# Substitutions in a nanobody against an IreB family phosphoprotein

The starting design is a nanobody (VHH) of 126 residues, modelled against an IreB family regulatory phosphoprotein from Oscillospiraceae, possibly just one domain of it. Every structure here is a prediction, and every binding outcome is inferred from those structures without any measurement.

Target sequence: MRIMENENRANLLRVHEALQEKGYNPIGQIVGYLLTEDPTYITNHLGARKLIRKIDRYHLLEDIVACYFNGHEK

Starting nanobody: QVQLVESGGGLVQAGGSLRLSCAVSGRTSGISRLGWFRQAPGKEREFVATISWIDGSTLYADSVKGRFTISRDTAKNMVFLQMNSLKIEDTALYYCAVLGPFSKLPLSSIGAYAYWGQGTQVTVSS

This is the structural model for those sequences.
Amino acid sequence: MRIMENENRANLLRVHEALQEKGYNPIGQIVGYLLTEDPTYITNHLGARKLIRKIDRYHLLEDIVACYFNGHEK
Amino acid sequence: QVQLVESGGGLVQAGGSLRLSCAVSGRTSGISRLGWFRQAPGKEREFVATISWIDGSTLYADSVKGRFTISRDTAKNMVFLQMNSLKIEDTALYYCAVLGPFSKLPLSSIGAYAYWGQGTQVTVSS
């Protein structure tokens, strides 16, 4: 489980880099993909579209929600 | 609902400097990025620079890299454009803009931005 969490994070960092290099807003594009399942939010640059498809969207969203409750109190 | 007011434009000699400001007001929750565009007479509006409201990351048009610096002050709801080494071709009406939600367009695209100010004129003379 921890190995899969590290792999998801590594893939997301690569997707973020690819989006940034192509002049997109990386956080906005990743959120657009998560909300719509539309892979065209993610550039083909550096294979990022293939990388985002390897990430299980449900488990990624679960990780994000869990992270929000575990570490980001105001 | 978001209002953008640019200021700081004026007449400046080539080689000079000028600092533009953009005051952001109204419904500011959910703002993720702001940018500067410019439009010279008879030309299309073109991208200048953008900055993330969240982490401060920037992107510049090639024509202004090294000369212009975009910055932000989130406590004051302000975005700035420091323009150094100004050239005659920098003469334009400069617009502040807010990135729209979930656009598939690049940050340099006019269509990516949903809210616009009225602009401030920058005129560079020889």

Residues are numbered sequentially along each chain, not by an antibody scheme. The nanobody sits on the target mainly through CDR3. Its Leu99, Pro106 and Leu107 cover the target's Gly23–Tyr24–Asn25 loop, with Leu107 making a backbone-to-backbone hydrogen bond to Gly23. Its Phe102 rests on the target's helical Val31 and Leu35 and hydrogen-bonds through the backbone to Tyr41. Its Lys104 forms a salt bridge with the target's Asp38, hydrogen-bonds to Thr40 and lies against Tyr41.

Each variant is made from the running best, initially the starting design, and compared with it. All substitutions are in the nanobody.

## Leu105→Lys/Leu107→Ile

What happens when two CDR3 leucines become lysine and isoleucine?

Predicted affinity is about unchanged, and the starting design stays. Leu105 only grazes the target's Tyr24, so it may have little to lose. Isoleucine keeps the hydrophobic bulk that Leu107 lays over Gly23, Tyr24 and Asn25, though the variant's pose is too uncertain to confirm similar packing.

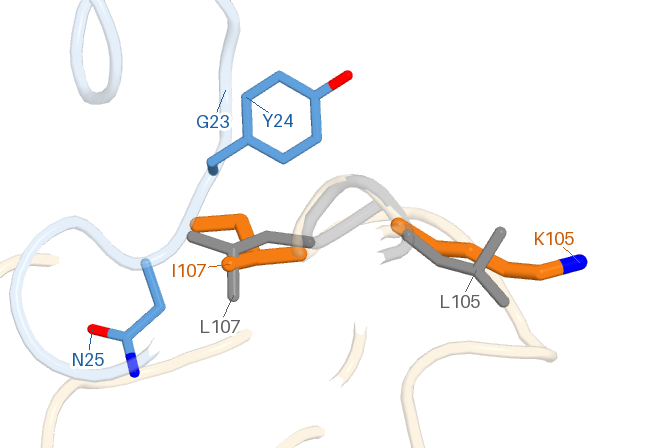
Leu107→Ile and Leu105→Lys beside the target's Gly23, Tyr24 and Asn25, with old side chains gray, new ones orange and target residues blue. These views use one predicted model apiece and draw its polar contacts as dashes; some don't hold up in repeat predictions, and the text doesn't count them.

## Ser57→Asp/Ser103→Arg

How does the design respond to charges in place of two serines?

The pair is predicted to weaken binding and is dropped. Ser57 in CDR2 has no steady contact, and Ser103 in CDR3 only brushes the target's Gln29 and Tyr41. With no reliable pose for the variant, the contacts leave the decline unexplained.

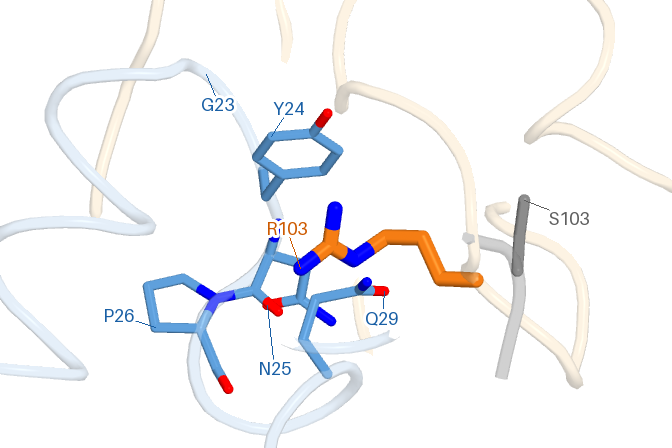
Ser103→Arg, overlaid on the earlier pose, near the target's Tyr24, Asn25 and Gln29.

## Ser57→Thr/Pro106→Asp

What about threonine in CDR2 and aspartate in CDR3?

Predicted affinity decreases, so neither is kept. Position 57 starts without a stable target contact, whereas Pro106 lies against the target's Tyr24. A small, charged aspartate may be a poor partner for that aromatic ring, but the model cannot place the variant with confidence.

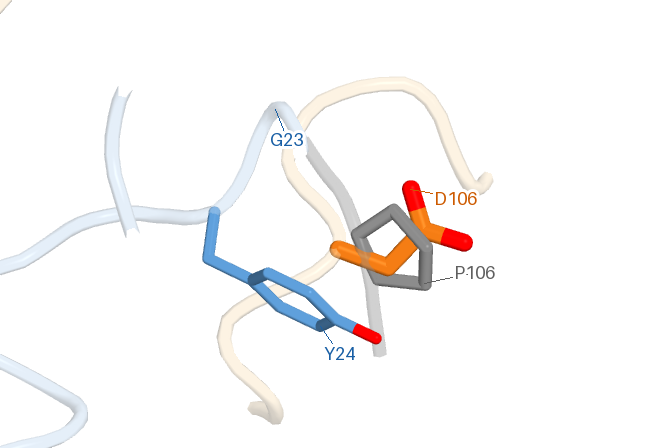
Pro106→Asp, laid onto the earlier pose, with the target's Gly23 and Tyr24.

## Leu59→Gly/Leu107→Asp

What follows if a CDR2 leucine becomes glycine and a CDR3 leucine becomes aspartate?

This variant is predicted to weaken binding and is set aside. Leu59 hardly reaches the target's Gly23, while Leu107 covers Gly23 through Asn25. No dependable pose emerges, but swapping that nonpolar cover for a carboxylate, which is costly to bury, is a plausible cause.

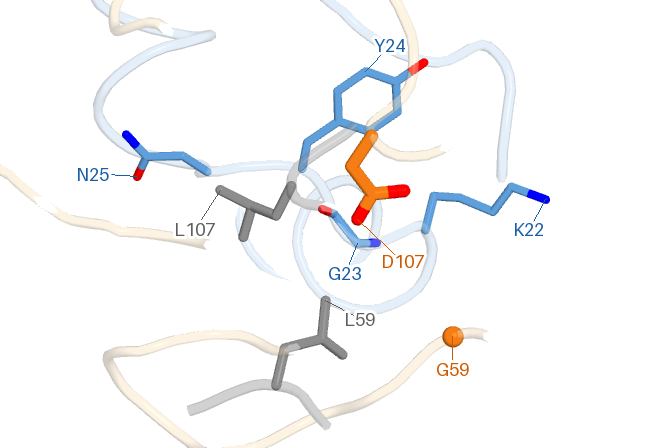
Leu107→Asp and Leu59→Gly by the target's Lys22, Gly23, Tyr24 and Asn25.

## Phe102→Val/Leu107→Ser

How do smaller side chains fare at these two CDR3 positions?

Predicted affinity decreases, leaving the starting design in place. Valine may be too short to reach the target's Val31 and Leu35 as Phe102 does, and serine offers the Gly23–Asn25 loop little nonpolar surface. The pose is unresolved, and either substitution could be responsible.

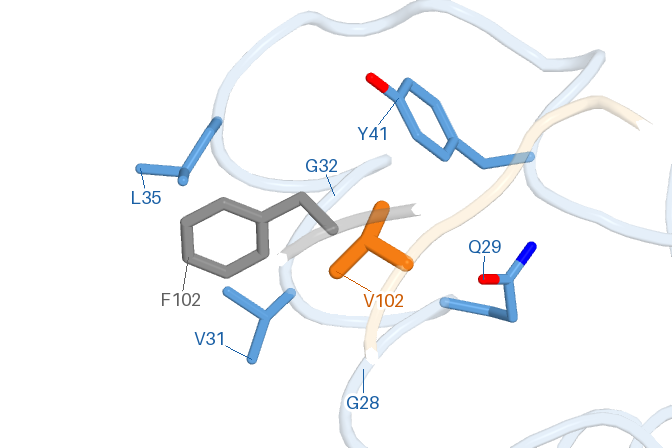
Phe102→Val facing the target's Val31, Gly32, Leu35 and Tyr41.

## Leu59→Asp/Lys104→Glu

What is the effect of an acidic residue in each of CDR2 and CDR3?

Together they are predicted to weaken binding, and both are discarded. Leu59 is marginal to the interface, but Lys104 pairs with the target's Asp38. Glutamate would put like charges together there, a reasonable inference although the variant has no trustworthy pose.

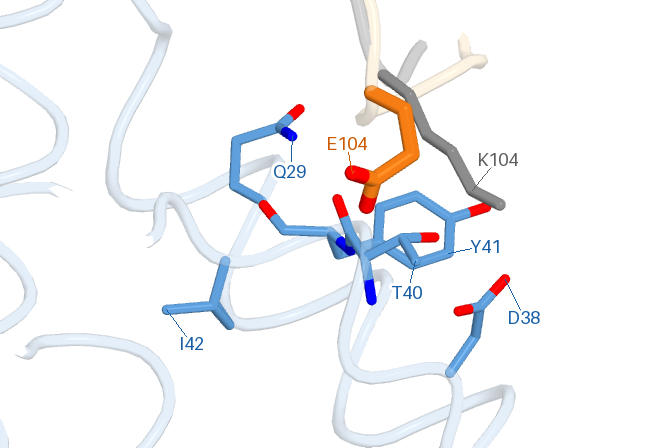
Lys104→Glu, superimposed on the earlier pose, near the target's Asp38, Thr40 and Tyr41.

## Phe102→Met/Pro106→Leu

What if methionine and leucine replace two ring side chains in CDR3?

Predicted affinity increases, and this variant becomes the running best. Met102 keeps the contact with the target's Leu35, though Phe102's packing on Val31 and backbone bond to Tyr41 are no longer seen. Leu106 touches Gly23 as well as Tyr24. Flexible methionine may settle better against the helix, or leucine's reach may help; the pair does not separate them.

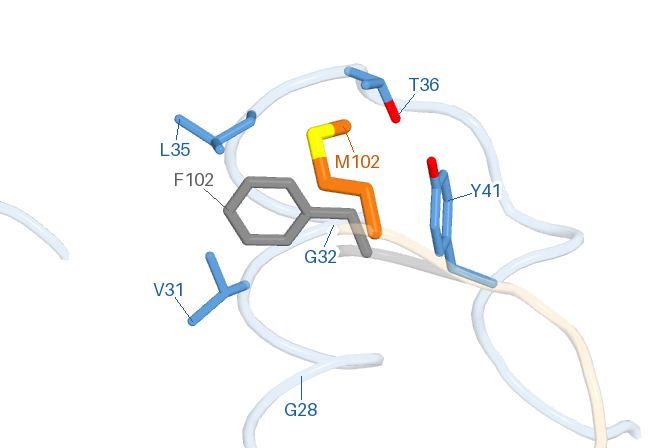
Phe102→Met with the target's Val31, Gly32, Leu35 and Tyr41.

## Met102→Leu/Lys104→Tyr

How do leucine and tyrosine compare at these CDR3 sites?

Predicted affinity decreases sharply, and the running best stands. Tyrosine cannot reproduce Lys104's salt bridge to the target's Asp38, and branched leucine may fit against Leu35 differently from methionine. Both ideas are tentative, since the new contacts cannot be read reliably.

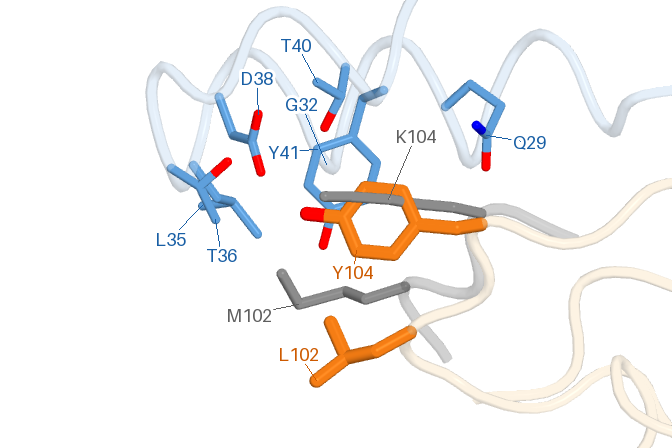
Lys104→Tyr and Met102→Leu, overlaid on the earlier pose, by the target's Leu35, Asp38, Thr40 and Tyr41.

## Leu59→Ile/Leu105→Trp

What comes of isoleucine in CDR2 with tryptophan in CDR3?

The combination is predicted to weaken binding greatly and is not carried forward. The two leucines only skim the target, at Gly23 and Tyr24 respectively, so their contacts do not explain so large a drop. Tryptophan's bulk might disturb CDR3, but the pose is too doubtful to tell.

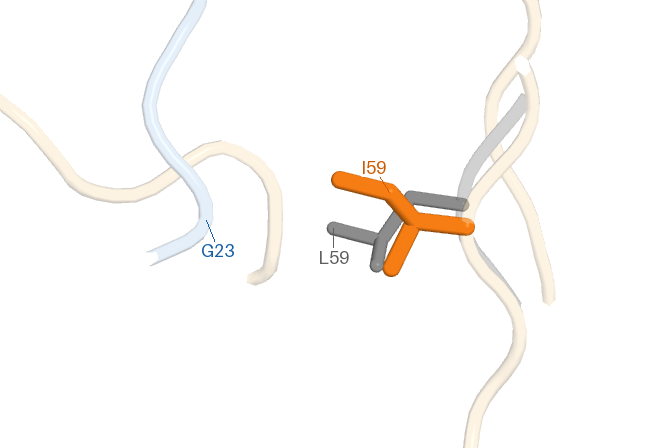
Leu59→Ile near the target's Gly23.

## Met102→Lys/Lys104→His

What happens with lysine at position 102 and histidine at 104?

Predicted affinity decreases, so Met102 and Lys104 remain. The variant cannot be placed securely. Lysine would bring a charge toward the target's nonpolar Leu35, while histidine, shorter and mostly neutral, would be a weak stand-in for lysine opposite Asp38.

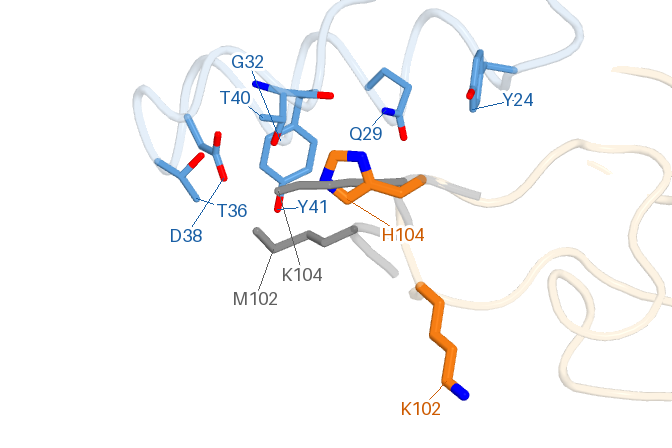
Lys104→His and Met102→Lys near the target's Gly32, Asp38, Thr40 and Tyr41.

## Ile54→Tyr/Lys104→Asn

Where does tyrosine in CDR2 with asparagine in CDR3 lead?

The variant is predicted to weaken binding and is passed over. Ile54 makes only glancing contact with the target's Ile27. Asparagine can form hydrogen bonds but lacks the length and charge with which Lys104 engages Asp38, which may matter more; no firm pose is available to check.

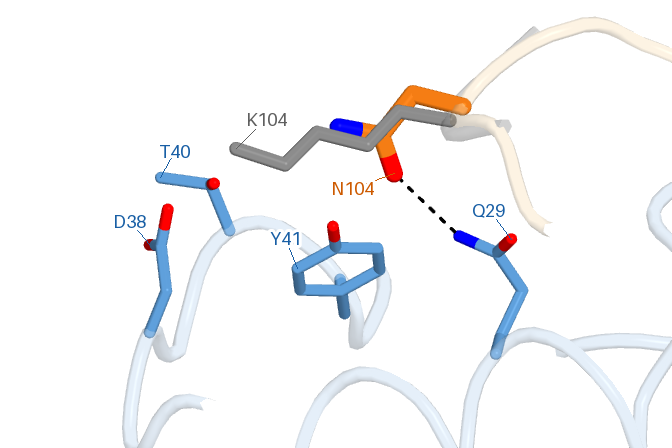
Lys104→Asn with the target's Gln29, Asp38, Thr40 and Tyr41.

## Ser103→Gln/Lys104→Met

How does the design take glutamine and methionine side by side in CDR3?

Predicted affinity decreases steeply, and the pair is dropped. The pose is uncertain. Methionine resembles lysine's nonpolar stem and might still lie on the target's Tyr41, but it has no amino group for Asp38 or Thr40. Glutamine also adds bulk where Ser103 just meets Gln29 and Tyr41.

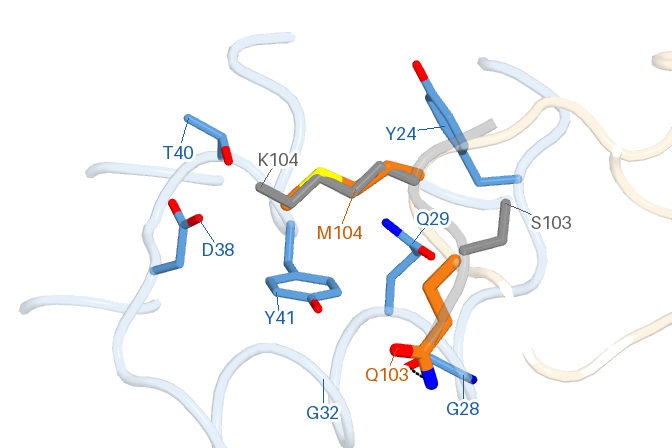
Lys104→Met and Ser103→Gln among the target's Gln29, Asp38, Thr40 and Tyr41.

## Ser103→Gln/Lys104→Ser

And if the same glutamine is paired with serine?

This too is predicted to weaken binding markedly, and the running best is unchanged. Serine has neither the charge for the target's Asp38 nor the reach to cover Tyr41. Because both variants carry Gln103 and neither has a settled pose, the glutamine may share the blame.

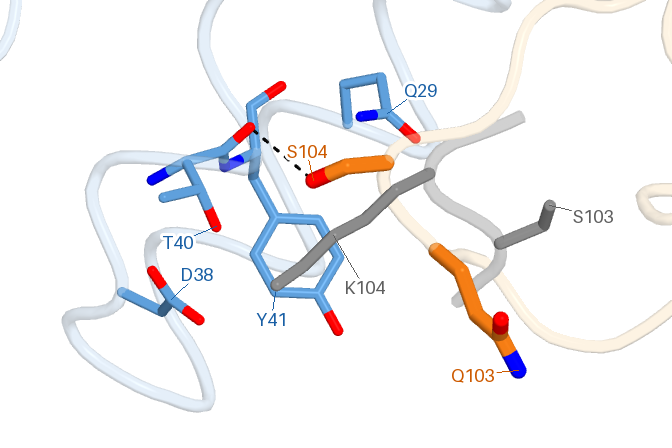
Lys104→Ser and Ser103→Gln beside the target's Gln29, Asp38, Thr40 and Tyr41.

## Arg33→Trp/Leu99→Glu

What do tryptophan in CDR1 and glutamate in CDR3 do together?

They are predicted to strengthen binding greatly, and both join the running best. Before, Arg33 scarcely meets the target's Asn25 and Leu99 merely rests against it. Now Trp33 and Glu99 each pack against Asn25 and hydrogen-bond to it, and the nanobody's Ser32 gains a hydrogen bond there too.

Asparagine's amide both donates and accepts hydrogen bonds, so a carboxylate and an indole NH are suitable partners. This network probably underlies the gain, though neither substitution is tested alone.

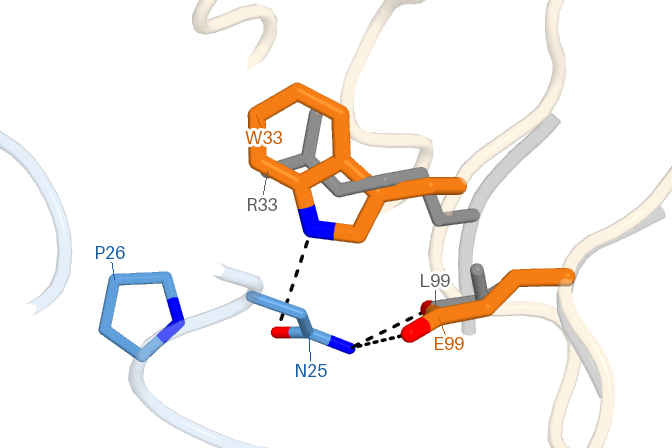
Arg33→Trp and Leu99→Glu with the target's Asn25 and Pro26.

## Leu59→Tyr/Leu107→Arg

What results from tyrosine in CDR2 and arginine in CDR3?

Predicted affinity decreases substantially, so both leucines stay. Leu59 is peripheral, but Leu107 sits closely on the target's Gly23–Asn25 loop. Like aspartate and serine before it, arginine makes that position polar, which may be the trouble. The model gives no clear placement, and Tyr59 could contribute.

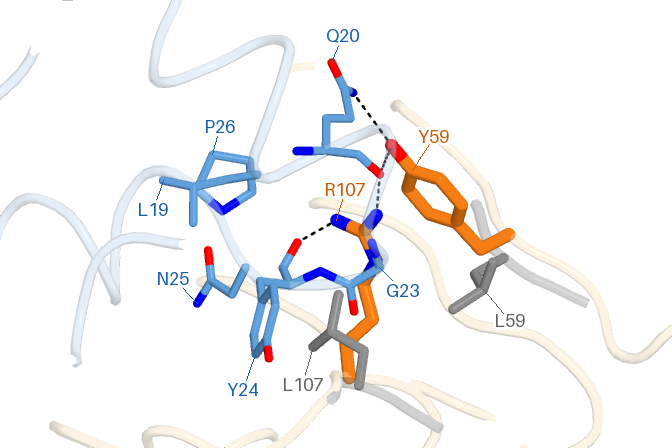
Leu107→Arg and Leu59→Tyr by the target's Gln20, Gly23, Tyr24 and Asn25.

## Gly30→Ile/Leu106→Pro

What if CDR1 takes an isoleucine while position 106 returns to proline?

Predicted affinity increases, making this the running best. Pro106 keeps the contact with the target's Tyr24 but gives up Leu106's contact with Gly23. Ile30, like the glycine, has no steady contact. Its neighbor Ile31, however, now packs against the target's Ile27 and forms a backbone hydrogen bond to Asn25, while Ser32's bond disappears.

Replacing flexible glycine may reshape CDR1, and proline may stiffen CDR3, but their shares cannot be separated.

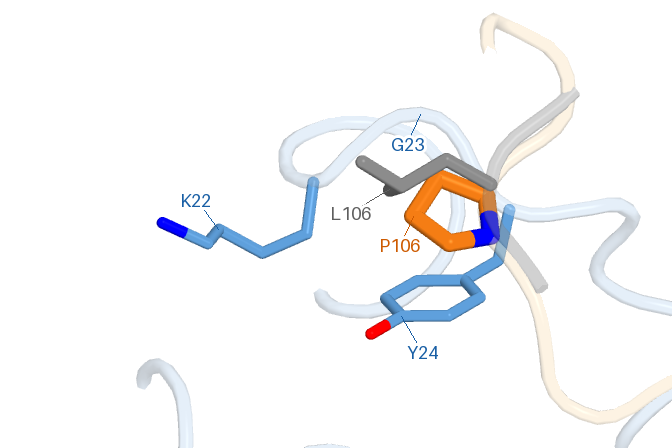
Leu106→Pro next to the target's Lys22, Gly23 and Tyr24.

## Trp33→Arg/Pro106→Tyr

How does arginine back in CDR1 work with tyrosine in CDR3?

The pair is predicted to weaken binding severely and is not kept. Tyr106 spreads over the target's Lys22, Gly23 and Tyr24, and the nanobody's Met102 gains packing on Tyr41. But Arg33 hardly reaches Asn25, losing tryptophan's hydrogen bond and packing, and Ile31 lets go of Asn25 and Ile27. The loss of CDR1's hold seems to outweigh the added CDR3 contact.

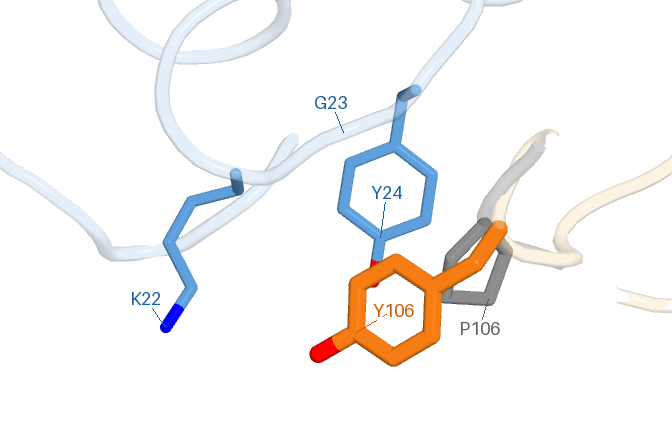
Pro106→Tyr against the target's Lys22, Gly23 and Tyr24.

## The final design

The overall best carries Gly30→Ile/Arg33→Trp/Leu99→Glu/Phe102→Met, with position 106 back at its original proline. Its predicted affinity is far higher than the starting design's, and its interface is modelled with confidence.

Final nanobody: QVQLVESGGGLVQAGGSLRLSCAVSGRTSIISWLGWFRQAPGKEREFVATISWIDGSTLYADSVKGRFTISRDTAKNMVFLQMNSLKIEDTALYYCAVEGPMSKLPLSSIGAYAYWGQGTQVTVSS

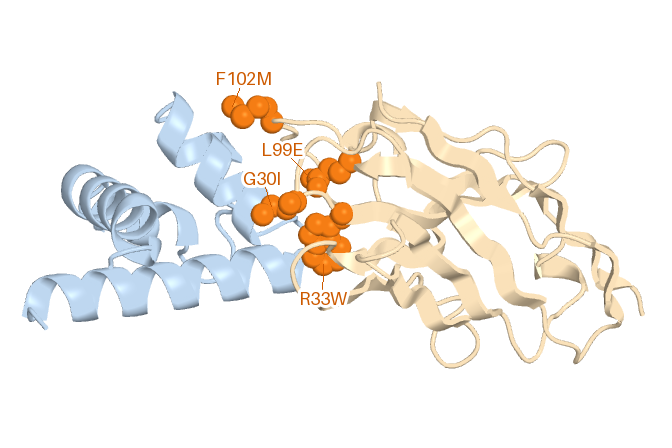
The whole final complex, with the target pale blue, the nanobody pale orange and side chains that differ from the start as orange spheres.

## What this target wants from a binder

Substitutions come in pairs, so preferences at single positions are inferences.

The predictions favor surrounding the target's Asn25 with partners that both pack and hydrogen-bond: the nanobody's Trp33 and Glu99. The nanobody's Ile31 adds a backbone bond to Asn25 and nonpolar contact with Ile27, an arrangement that appears alongside Ile30 and Pro106.

Over the target's Gly23 and Tyr24, they favor nonpolar side chains of moderate size: proline or leucine at nanobody position 106, and leucine, or possibly isoleucine, at 107, where the backbone bonds to Gly23.

On the target's helix, they favor a long hydrophobic residue at nanobody position 102. In the final design, methionine lies on Gly32 and Leu35 and bonds through its backbone to Tyr41. The target's Asp38, Thr40 and Tyr41 call for a long, positively charged side chain, and every variant replacing the nanobody's Lys104 lowers predicted affinity.

The predictions argue against removing that lysine, putting polar or charged residues at 107, shortening or charging 102, and trading CDR1's hold on Asn25 for more contact elsewhere.